# Mutating a minibinder against an IrrE N-terminal-like domain

The target was a bacterial IrrE N-terminal-like domain-containing protein.

Target sequence: MSKSAEWTKLSQFQKSVIEKQHSEVPVKLGQIAKDLGLVVKKTTLTANISGQIKEEQDGTVNIKINRHDVKTRQRYTLAHEISHFLLHRHLLKDGITDDVLYRSSQSTAIEREADRLAADIIMPMEHVLRLKQLHATDKKGELLYEAIAEDMAVSAIALKNRLGVK

Starting minibinder sequence: MRLSPEERRRAFRELLALMRANDFDGIVRFMAANDPFFRRLHVRMVGEGVEDEAALRALFDRFEREEQ

Predicted structure:
Amino acid sequence: MSKSAEWTKLSQFQKSVIEKQHSEVPVKLGQIAKDLGLVVKKTTLTANISGQIKEEQDGTVNIKINRHDVKTRQRYTLAHEISHFLLHRHLLKDGITDDVLYRSSQSTAIEREADRLAADIIMPMEHVLRLKQLHATDKKGELLYEAIAEDMAVSAIALKNRLGVK
Amino acid sequence: MRLSPEERRRAFRELLALMRANDFDGIVRFMAANDPFFRRLHVRMVGEGVEDEAALRALFDRFEREEQ
């Protein structure tokens, strides 16, 4: 199966919004967020916070992305926050803050669920496999993974995790 | 941009027709139309994964009571 269990629980509308942006790579995460009705801001956050998602009293869902993170990290953070909206909406009134230090020291089921769905959103397996076949004609090992990751605008580490490579 | 209660009910019937047709692009365009009531309804509908007409009607009725 190329999709996570989390993906299979999404509504047809939720899948349709995401899949519309899977026709090309890199995936247009901002357009996905817009079509889901989410508000995204790139802003200054403290150095140990990559992102935040919170539902306001009026029902608006705001995503903040740390503008000081490298672009591939900003993109993965956005996919991760979208995943929280889709999976963990009941937690958003208190807010979910993605503290880099806190995340790296503790792993919870909620964060693992968001990461699995985020990978499905930002790295559709059909494109990962297509690009692997394309680049394998003249690249091997780390250079192969770096080329795929570059085309998808993700980190090499994220791409290798998607493929189960060490 | 604010709709009367009767205008909202008429607009809601349009939303239901789009849902019946599985016109997902039409739903996205409908929700982009800058009516605060439907923008809030959109976010809740999407976040809850509502695909059932009965569930959407229940959600609309609840929102309508809360607004009025």
């Amino acid at each position: 199966m190329s999709k996570s269990a989390e993906w299979t629980k999404l509504s047809q509308f939720q899948k349709s919004v995401i899949e519309k942006q899977h026709s090309e790579v890199p995936v247009k995460l901002g357009q996905i967020a817009k079509d889901l009705g989410l508000v995204v801001k790139k802003t200054t956050l403290t150095a140990n916070i990559s992102g935040q998602i919170k539902e306001e009293q009026d029902g608006t869902v705001n995503i903040k992305i740390n503008r000081h993170d490298v672009k591939t990290r900003q993109r993965y953070t956005l996919a991760h926050e979208i995943s929280h909206f889709l999976l963990h909406r009941h937690l958003l009134k208190d807010g979910i803050t993605d503290d880099v230090l806190y995340r790296s020291s503790q792993s919870t089921a909620i964060e693992r669920e968001a990461d699995r769905l985020a990978a499905d959103i930002i790295m559709p397996m059909e494109h990962v496999l297509r690009l692997k076949q394309l680049h394998a004609t003249d690249k091997k090992g780390e250079l192969l993974y770096e080329a795929i990751a570059e085309d998808m605008a993700v980190s090499a580490i994220a791409l290798k995790n998607r493929l189960g490579v060490k | 941009m604010r709709l009367s209660p009767e205008e909202r009910r008429r607009a809601f019937r349009e939303l239901l027709a789009l849902m019946r047709a599985n016109d997902f692009d039409g739903i996205v365009r409908f929700m982009a139309a800058n009516d605060p009531f439907f923008r809030r309804l959109h976010v809740r509908m999407v976040g809850e994964g509502v695909e059932d007409e009965a569930a959407l009607r229940a959600l609309f009725d609840r929102f309508e009571r809360e607004e009025q």

All structures and binding effects here were predicted rather than measured, and they may be mistaken.

## Binder helix 2

The double mutant F24V/D25M was predicted to bind about as well as the starting design, which remained the running best. Binder Phe24 had rested against target Gln12, Phe13 and Ser16, and the smaller valine no longer reached Gln12. Binder Asp25 had formed a salt bridge with target Lys20, whereas methionine simply lay against that lysine. Neither the ring nor the charge appeared essential.

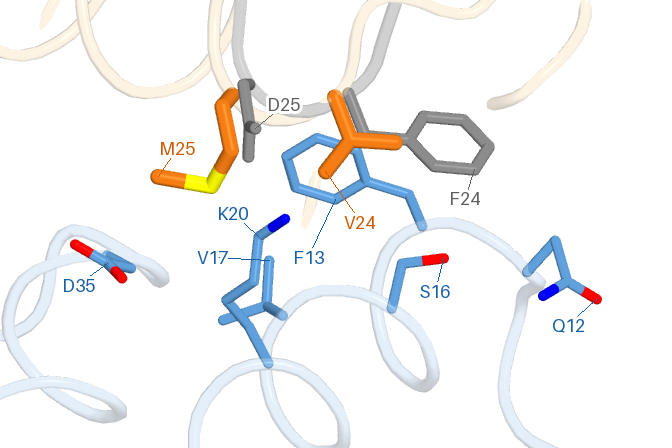
F24V/D25M near target Gln12, Phe13, Ser16 and Lys20, with old side chains in gray, new ones in orange and target residues in blue. In every panel, a dashed line is a polar contact in that particular model; a bond that most other predictions lack is treated as absent in the text.

I27L was expected to be a far weaker binder. Binder Ile27 had touched the ring of target Phe13, but with leucine the complex could not be modelled reliably. Since the two side chains are equal in size and both nonpolar, the position of the branch may have mattered, either against Phe13 or within the binder.

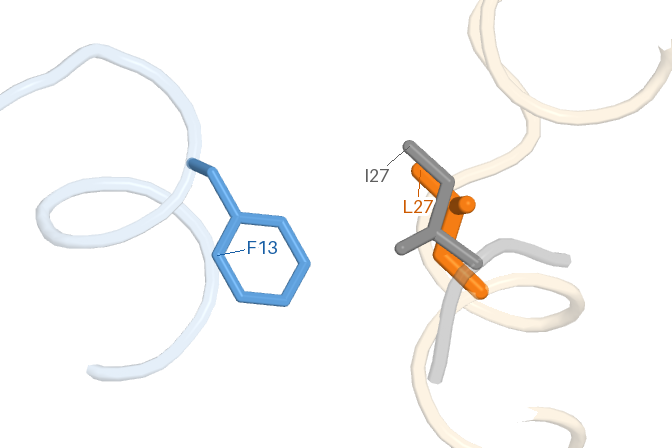
I27L beside target Phe13.

## Binder helix 3 and its surroundings

With V43N, predicted binding hardly moved. On helix 3, binder Val43 had sat against target Gly37 and Phe85. Asparagine instead hydrogen-bonded to the backbone of target Gly59 and touched Val61, while binder Arg39 gained a salt bridge to target Asp58 and contact with Thr60. The new interactions seemingly made up for the lost packing, and the mutation was not kept.

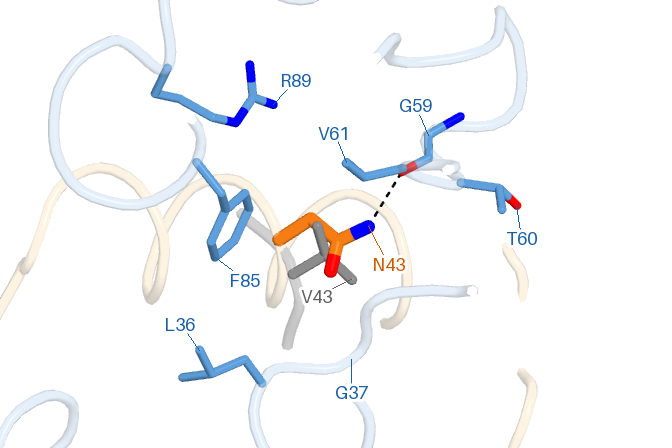
V43N among target Gly37, Gly59, Val61 and Phe85.

V43Q gave a poorer predicted binder than the running best. No dependable binding arrangement emerged to replace the valine's fit against target Gly37 and Phe85. Glutamine carries the same amide as asparagine one carbon farther out, so it may have placed that polar group where no partner was available.

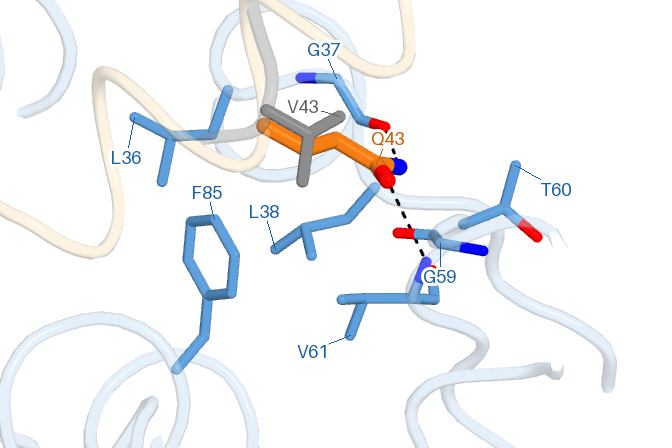
V43Q with target Gly37, Gly59, Val61 and Phe85.

G47L, a turn farther along helix 3, was predicted to leave the stability of the complex about unchanged. Binder Gly47 had only grazed target Gln14, Phe85 and Arg89. Leucine lay against Phe85 and Arg89, its backbone hydrogen-bonded to Arg89, and binder Val46 added packing with target Gln14. There was apparently room for a side chain, though filling it brought no clear benefit.

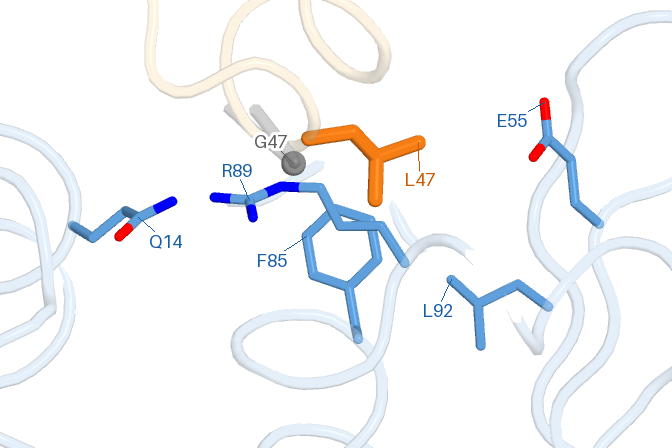
G47L facing target Gln14, Phe85 and Arg89.

The mutant H42L/G47I was neither a better nor a poorer predicted binder. Binder Leu42 kept the histidine's contact with target Phe13 but could not reproduce its hydrogen bond to the backbone of target Asp35. Unlike glycine, binder Ile47 packed against target Arg89 and Leu92, and its backbone bonded to Arg89. Among other shifts, binder Val46 lost target Phe13 and its backbone hydrogen bond to Gln14. Gains and losses may have cancelled.

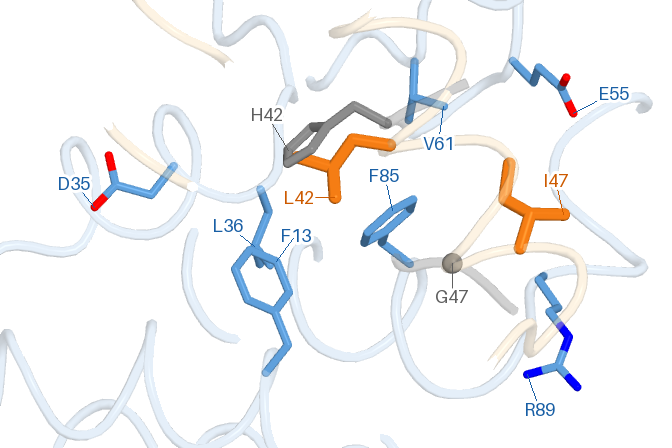
H42L/G47I with target Phe13, Asp35, Phe85 and Arg89.

G49Y/E51T, in the loop after helix 3, was expected to bind much like the running best. Where binder Gly49 had merely brushed the target, tyrosine lay across target Leu10, Ser11 and Gln14 and hydrogen-bonded to the Leu86 backbone. Binder Thr51 gave up the glutamate's contacts with target Ser11 and Gln12, including a hydrogen bond to the Gln12 backbone. The loop seemed to have traded one foothold for another.

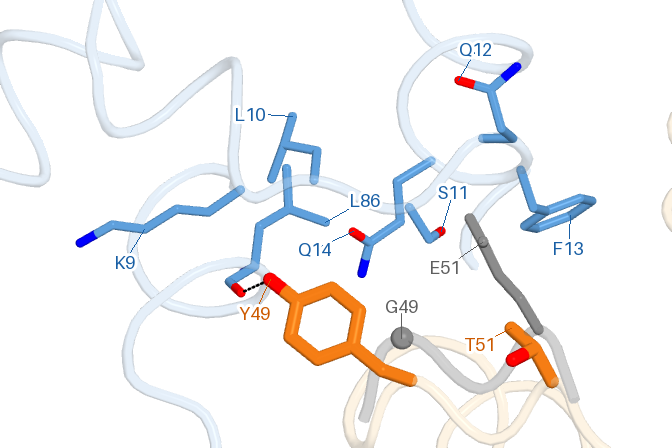
G49Y/E51T alongside target Leu10, Ser11, Gln12, Gln14 and Leu86.

V43A was predicted to destabilize the complex, and the binder's placement became uncertain. Alanine favors helices but lacks the branched side chain with which binder Val43 had met target Gly37 and Phe85. It plausibly lost that packing without offering the alternative hydrogen bond that asparagine had made.

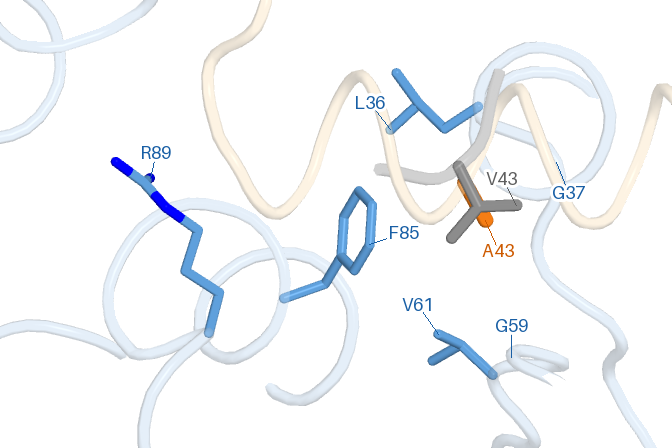
V43A near target Gly37, Val61 and Phe85.

G47D produced a far poorer predicted binder. No trustworthy model of the complex resulted, so contacts could not explain the loss. Binder Gly47 had lain near both target Phe85 and Arg89, and the cost of stripping water from a short carboxylate beside an aromatic ring may have outweighed any attraction to the arginine.

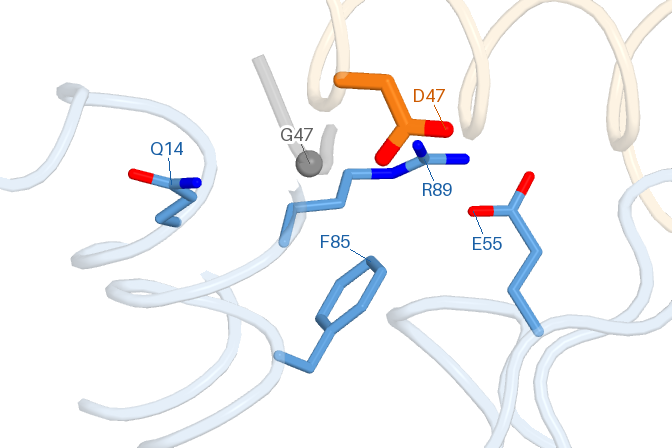
G47D laid onto the earlier design's pose, with target Gln14, Glu55, Phe85 and Arg89.

For D25E/V43L, the expected binding strength stayed about level. Binder Glu25 preserved the salt bridge to target Lys20 and also leaned against that side chain. Binder Leu43 retained the valine's contacts with target Gly37 and Phe85 and extended to Val61. Both mutations lengthened a side chain while conserving its chemistry, which probably explained why the pair was tolerated.

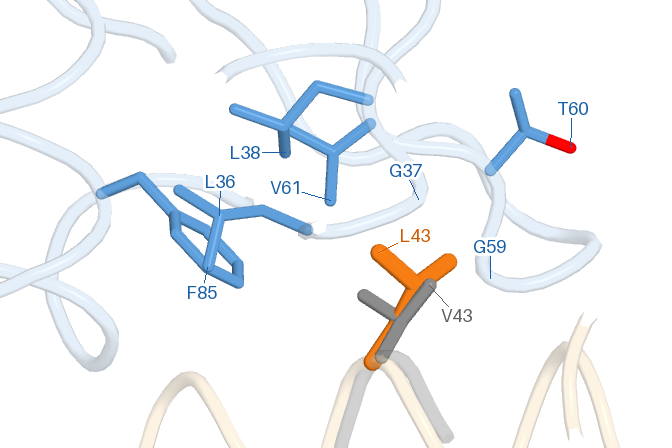
V43L among target Gly37, Val61 and Phe85.

A32R/H42Q was predicted neither to stabilize nor to destabilize the complex appreciably. On helix 2, binder Ala32 had made no lasting contact with the target. Arginine formed a salt bridge with target Asp35 but also pressed against the like-charged Lys34. Binder Gln42, meanwhile, lost the histidine's hold on target Phe13 and the Asp35 backbone. Repulsion and lost contacts may have offset the new bridge.

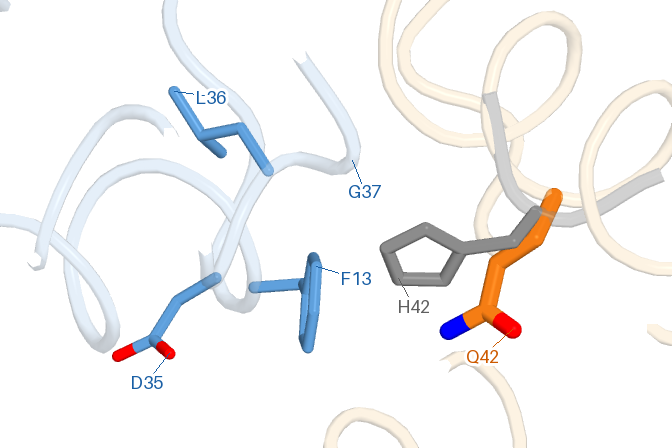
H42Q beside target Phe13, Asp35, Leu36 and Gly37.

G47W/E51T came out as a roughly equal predicted binder. In place of glycine, binder Trp47 spread over target Glu55, Phe85, Arg89 and Leu92 and hydrogen-bonded to the Phe85 backbone, while binder Thr51 let go of target Ser11 and Gln12. The whole binder shifted: its Phe24 left target Gln12 and Ser16, and its Ile27 left Phe13, as contacts formed with target Lys34, Leu36 and Gly59. The interface appeared rearranged without net gain.

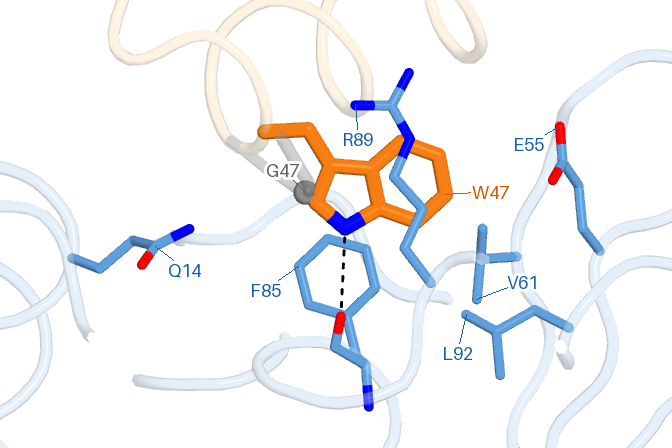
G47W with target Glu55, Phe85, Arg89 and Leu92.

R39L was predicted to destabilize the complex severely, leaving the starting design still the running best. Binder Arg39, on helix 3, had held no persistent contact with the target, and the mutant could not be placed with any certainty. The contacts did not account for this result.

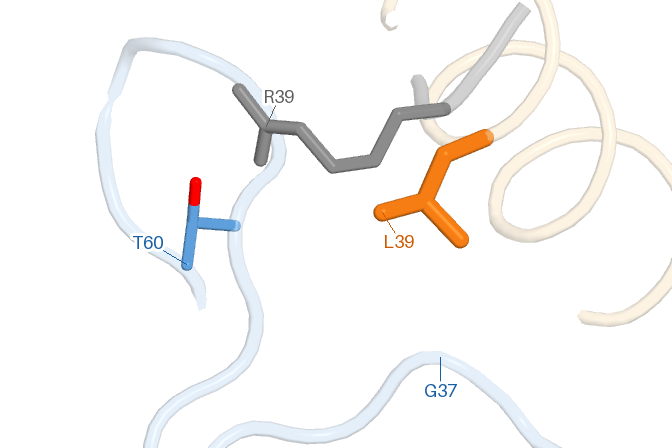
R39L laid onto the earlier design's pose, near target Gly37 and Thr60.

R44H was expected to be a stronger binder and became the running best. On helix 3, binder Arg44 had held its positive charge close to target Arg89 and Lys93. Histidine, shorter and mostly neutral, instead hydrogen-bonded to target Glu55 and Arg89. The gain most likely came from replacing charge repulsion with compatible polar interactions.

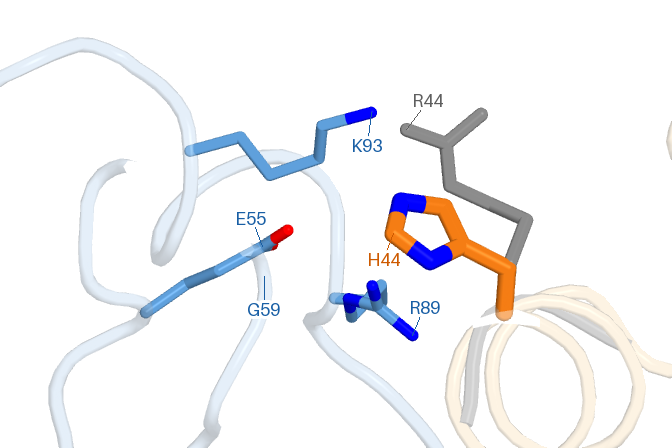
R44H facing target Glu55, Arg89 and Lys93.

## Both helices around target Phe13

Added to R44H, F24Y/V46S gave a better predicted binder and was carried forward. Binder Tyr24 touched target Gln12, Phe13 and Ser16 just as phenylalanine had. Binder Val46 had lain against target Phe13 and Phe85; serine lay against Leu36 and Phe85, kept the backbone bond to Gln14 and added a hydrogen bond to the Leu36 backbone. Nearby, binder His42 moved from target Phe13 to Leu36 and Gly37, and binder His44 lost target Glu55 while settling against Arg89. The serine's new bond was a plausible contributor, but neither mutation was tested alone.

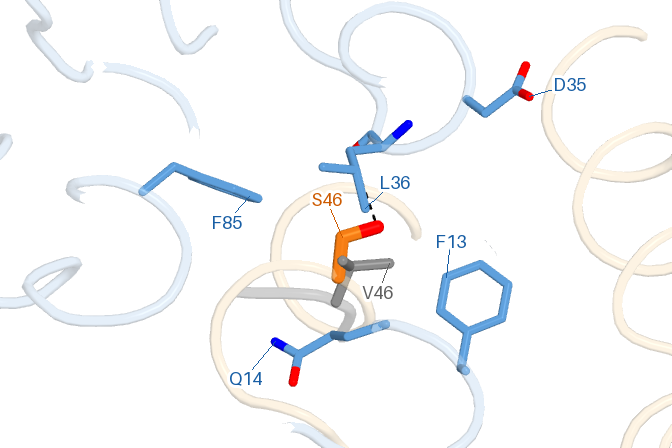
V46S among target Phe13, Gln14, Leu36 and Phe85.

I27F/E48W was expected to be a much weaker binder than this running best and was dropped. Binder Phe27 still reached target Phe13, but its neighbor Val28 lost target Phe13 and Asp35. On helix 3, binder Glu48 had formed a salt bridge with target Arg89; tryptophan instead rested on Arg89 and His90, and binder His44 stopped packing against Arg89. Crowding at position 27, the missing salt bridge, or both could have been responsible.

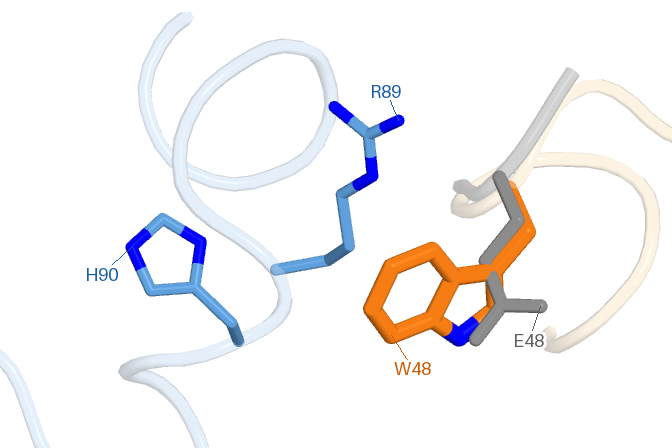
E48W beside target Arg89 and His90.

M31A/M45L was predicted to stabilize the complex, and this mutant took over as the running best. Binder position 31, on helix 2, had no regular target contact as methionine or alanine, and binder Leu45, on helix 3, met target Phe13 as methionine had. Binder His42 returned from target Leu36 and Gly37 to Phe13, binder Val43 regained target Gly37, and binder Glu51 lost its hydrogen bond to target Gln12. Repacking within the binder may have helped, though the contacts gave no clear cause and neither mutation was isolated.

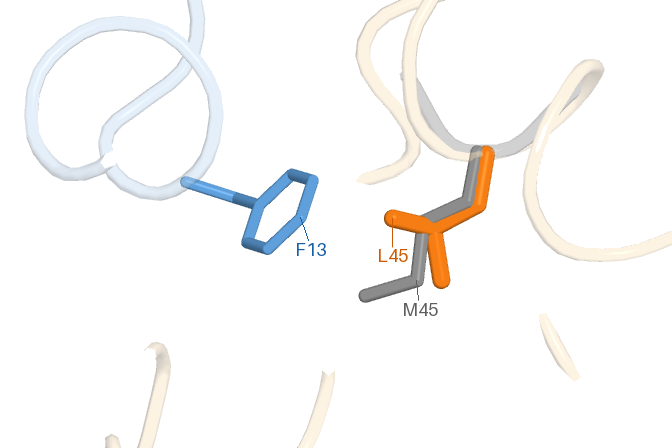
M45L next to target Phe13.

D35P/H42L yielded a far poorer predicted binder and was not kept. The binder's own Asp35, in the loop between helices 2 and 3, had not steadily engaged the target, and neither did proline. Binder Leu42 touched target Phe13, Leu36 and Gly37 but lacked the histidine's hydrogen bond to the backbone of target Asp35. Binder His44 also lost its bond to target Arg89, and binder Glu51 left target Ser11. Because H42L had been tolerated alongside G47I, proline's restricted backbone was a reasonable suspect, although the surrounding sequence had changed too.

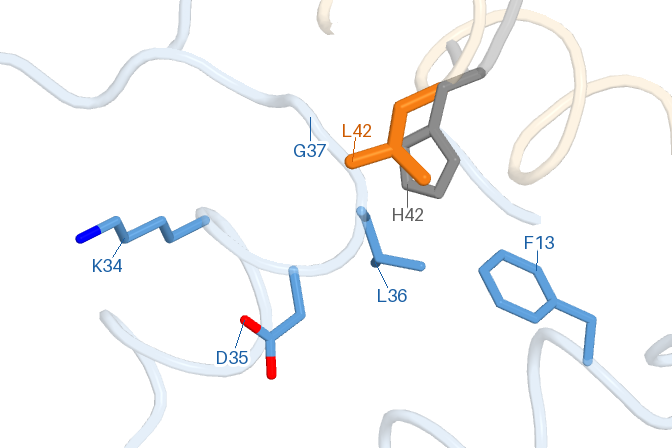
H42L with target Phe13, Asp35, Leu36 and Gly37.

## The interface as a whole

The best design overall was F24Y/M31A/R44H/M45L/V46S, which was expected to be a far stronger binder than the starting design.

Final sequence: MRLSPEERRRAFRELLALMRANDYDGIVRFAAANDPFFRRLHVHLSGEGVEDEAALRALFDRFEREEQ

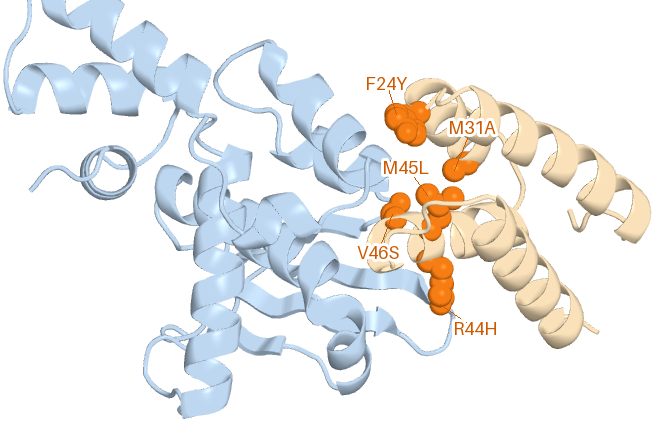
The final complex, with the target in pale blue, the binder in pale orange and the side chains that differ from the start as orange spheres.

The predictions favored a binder that surrounded target Phe13 with nonpolar and aromatic side chains, here Tyr24, Ile27, Val28, His42 and Leu45. Isoleucine was preferred at position 27, while positions 24 and 42 tolerated other residues in some double mutants. An acidic residue at binder position 25 paired with target Lys20, although that bridge appeared dispensable.

Around target Leu36, Gly37 and Phe85, the models accepted valine, leucine or asparagine at binder position 43 and favored a small hydrogen-bonding serine at 46, introduced together with Tyr24. Binder Ala31 and Leu45 were likewise favored only as a pair. Opposite target Arg89, the clearest preference was for a mostly neutral hydrogen-bonding histidine at binder position 44 in place of a positive charge.

The predictions argued against leucine at binder positions 27 or 39, alanine or glutamine at 43, aspartate at 47, and the pairs I27F/E48W and D35P/H42L. Mutants with bulky side chains at 47 or 49 made new contacts without improving predicted binding, which suggested that matching the target's charges and backbone hydrogen-bonding groups mattered more than covering extra surface.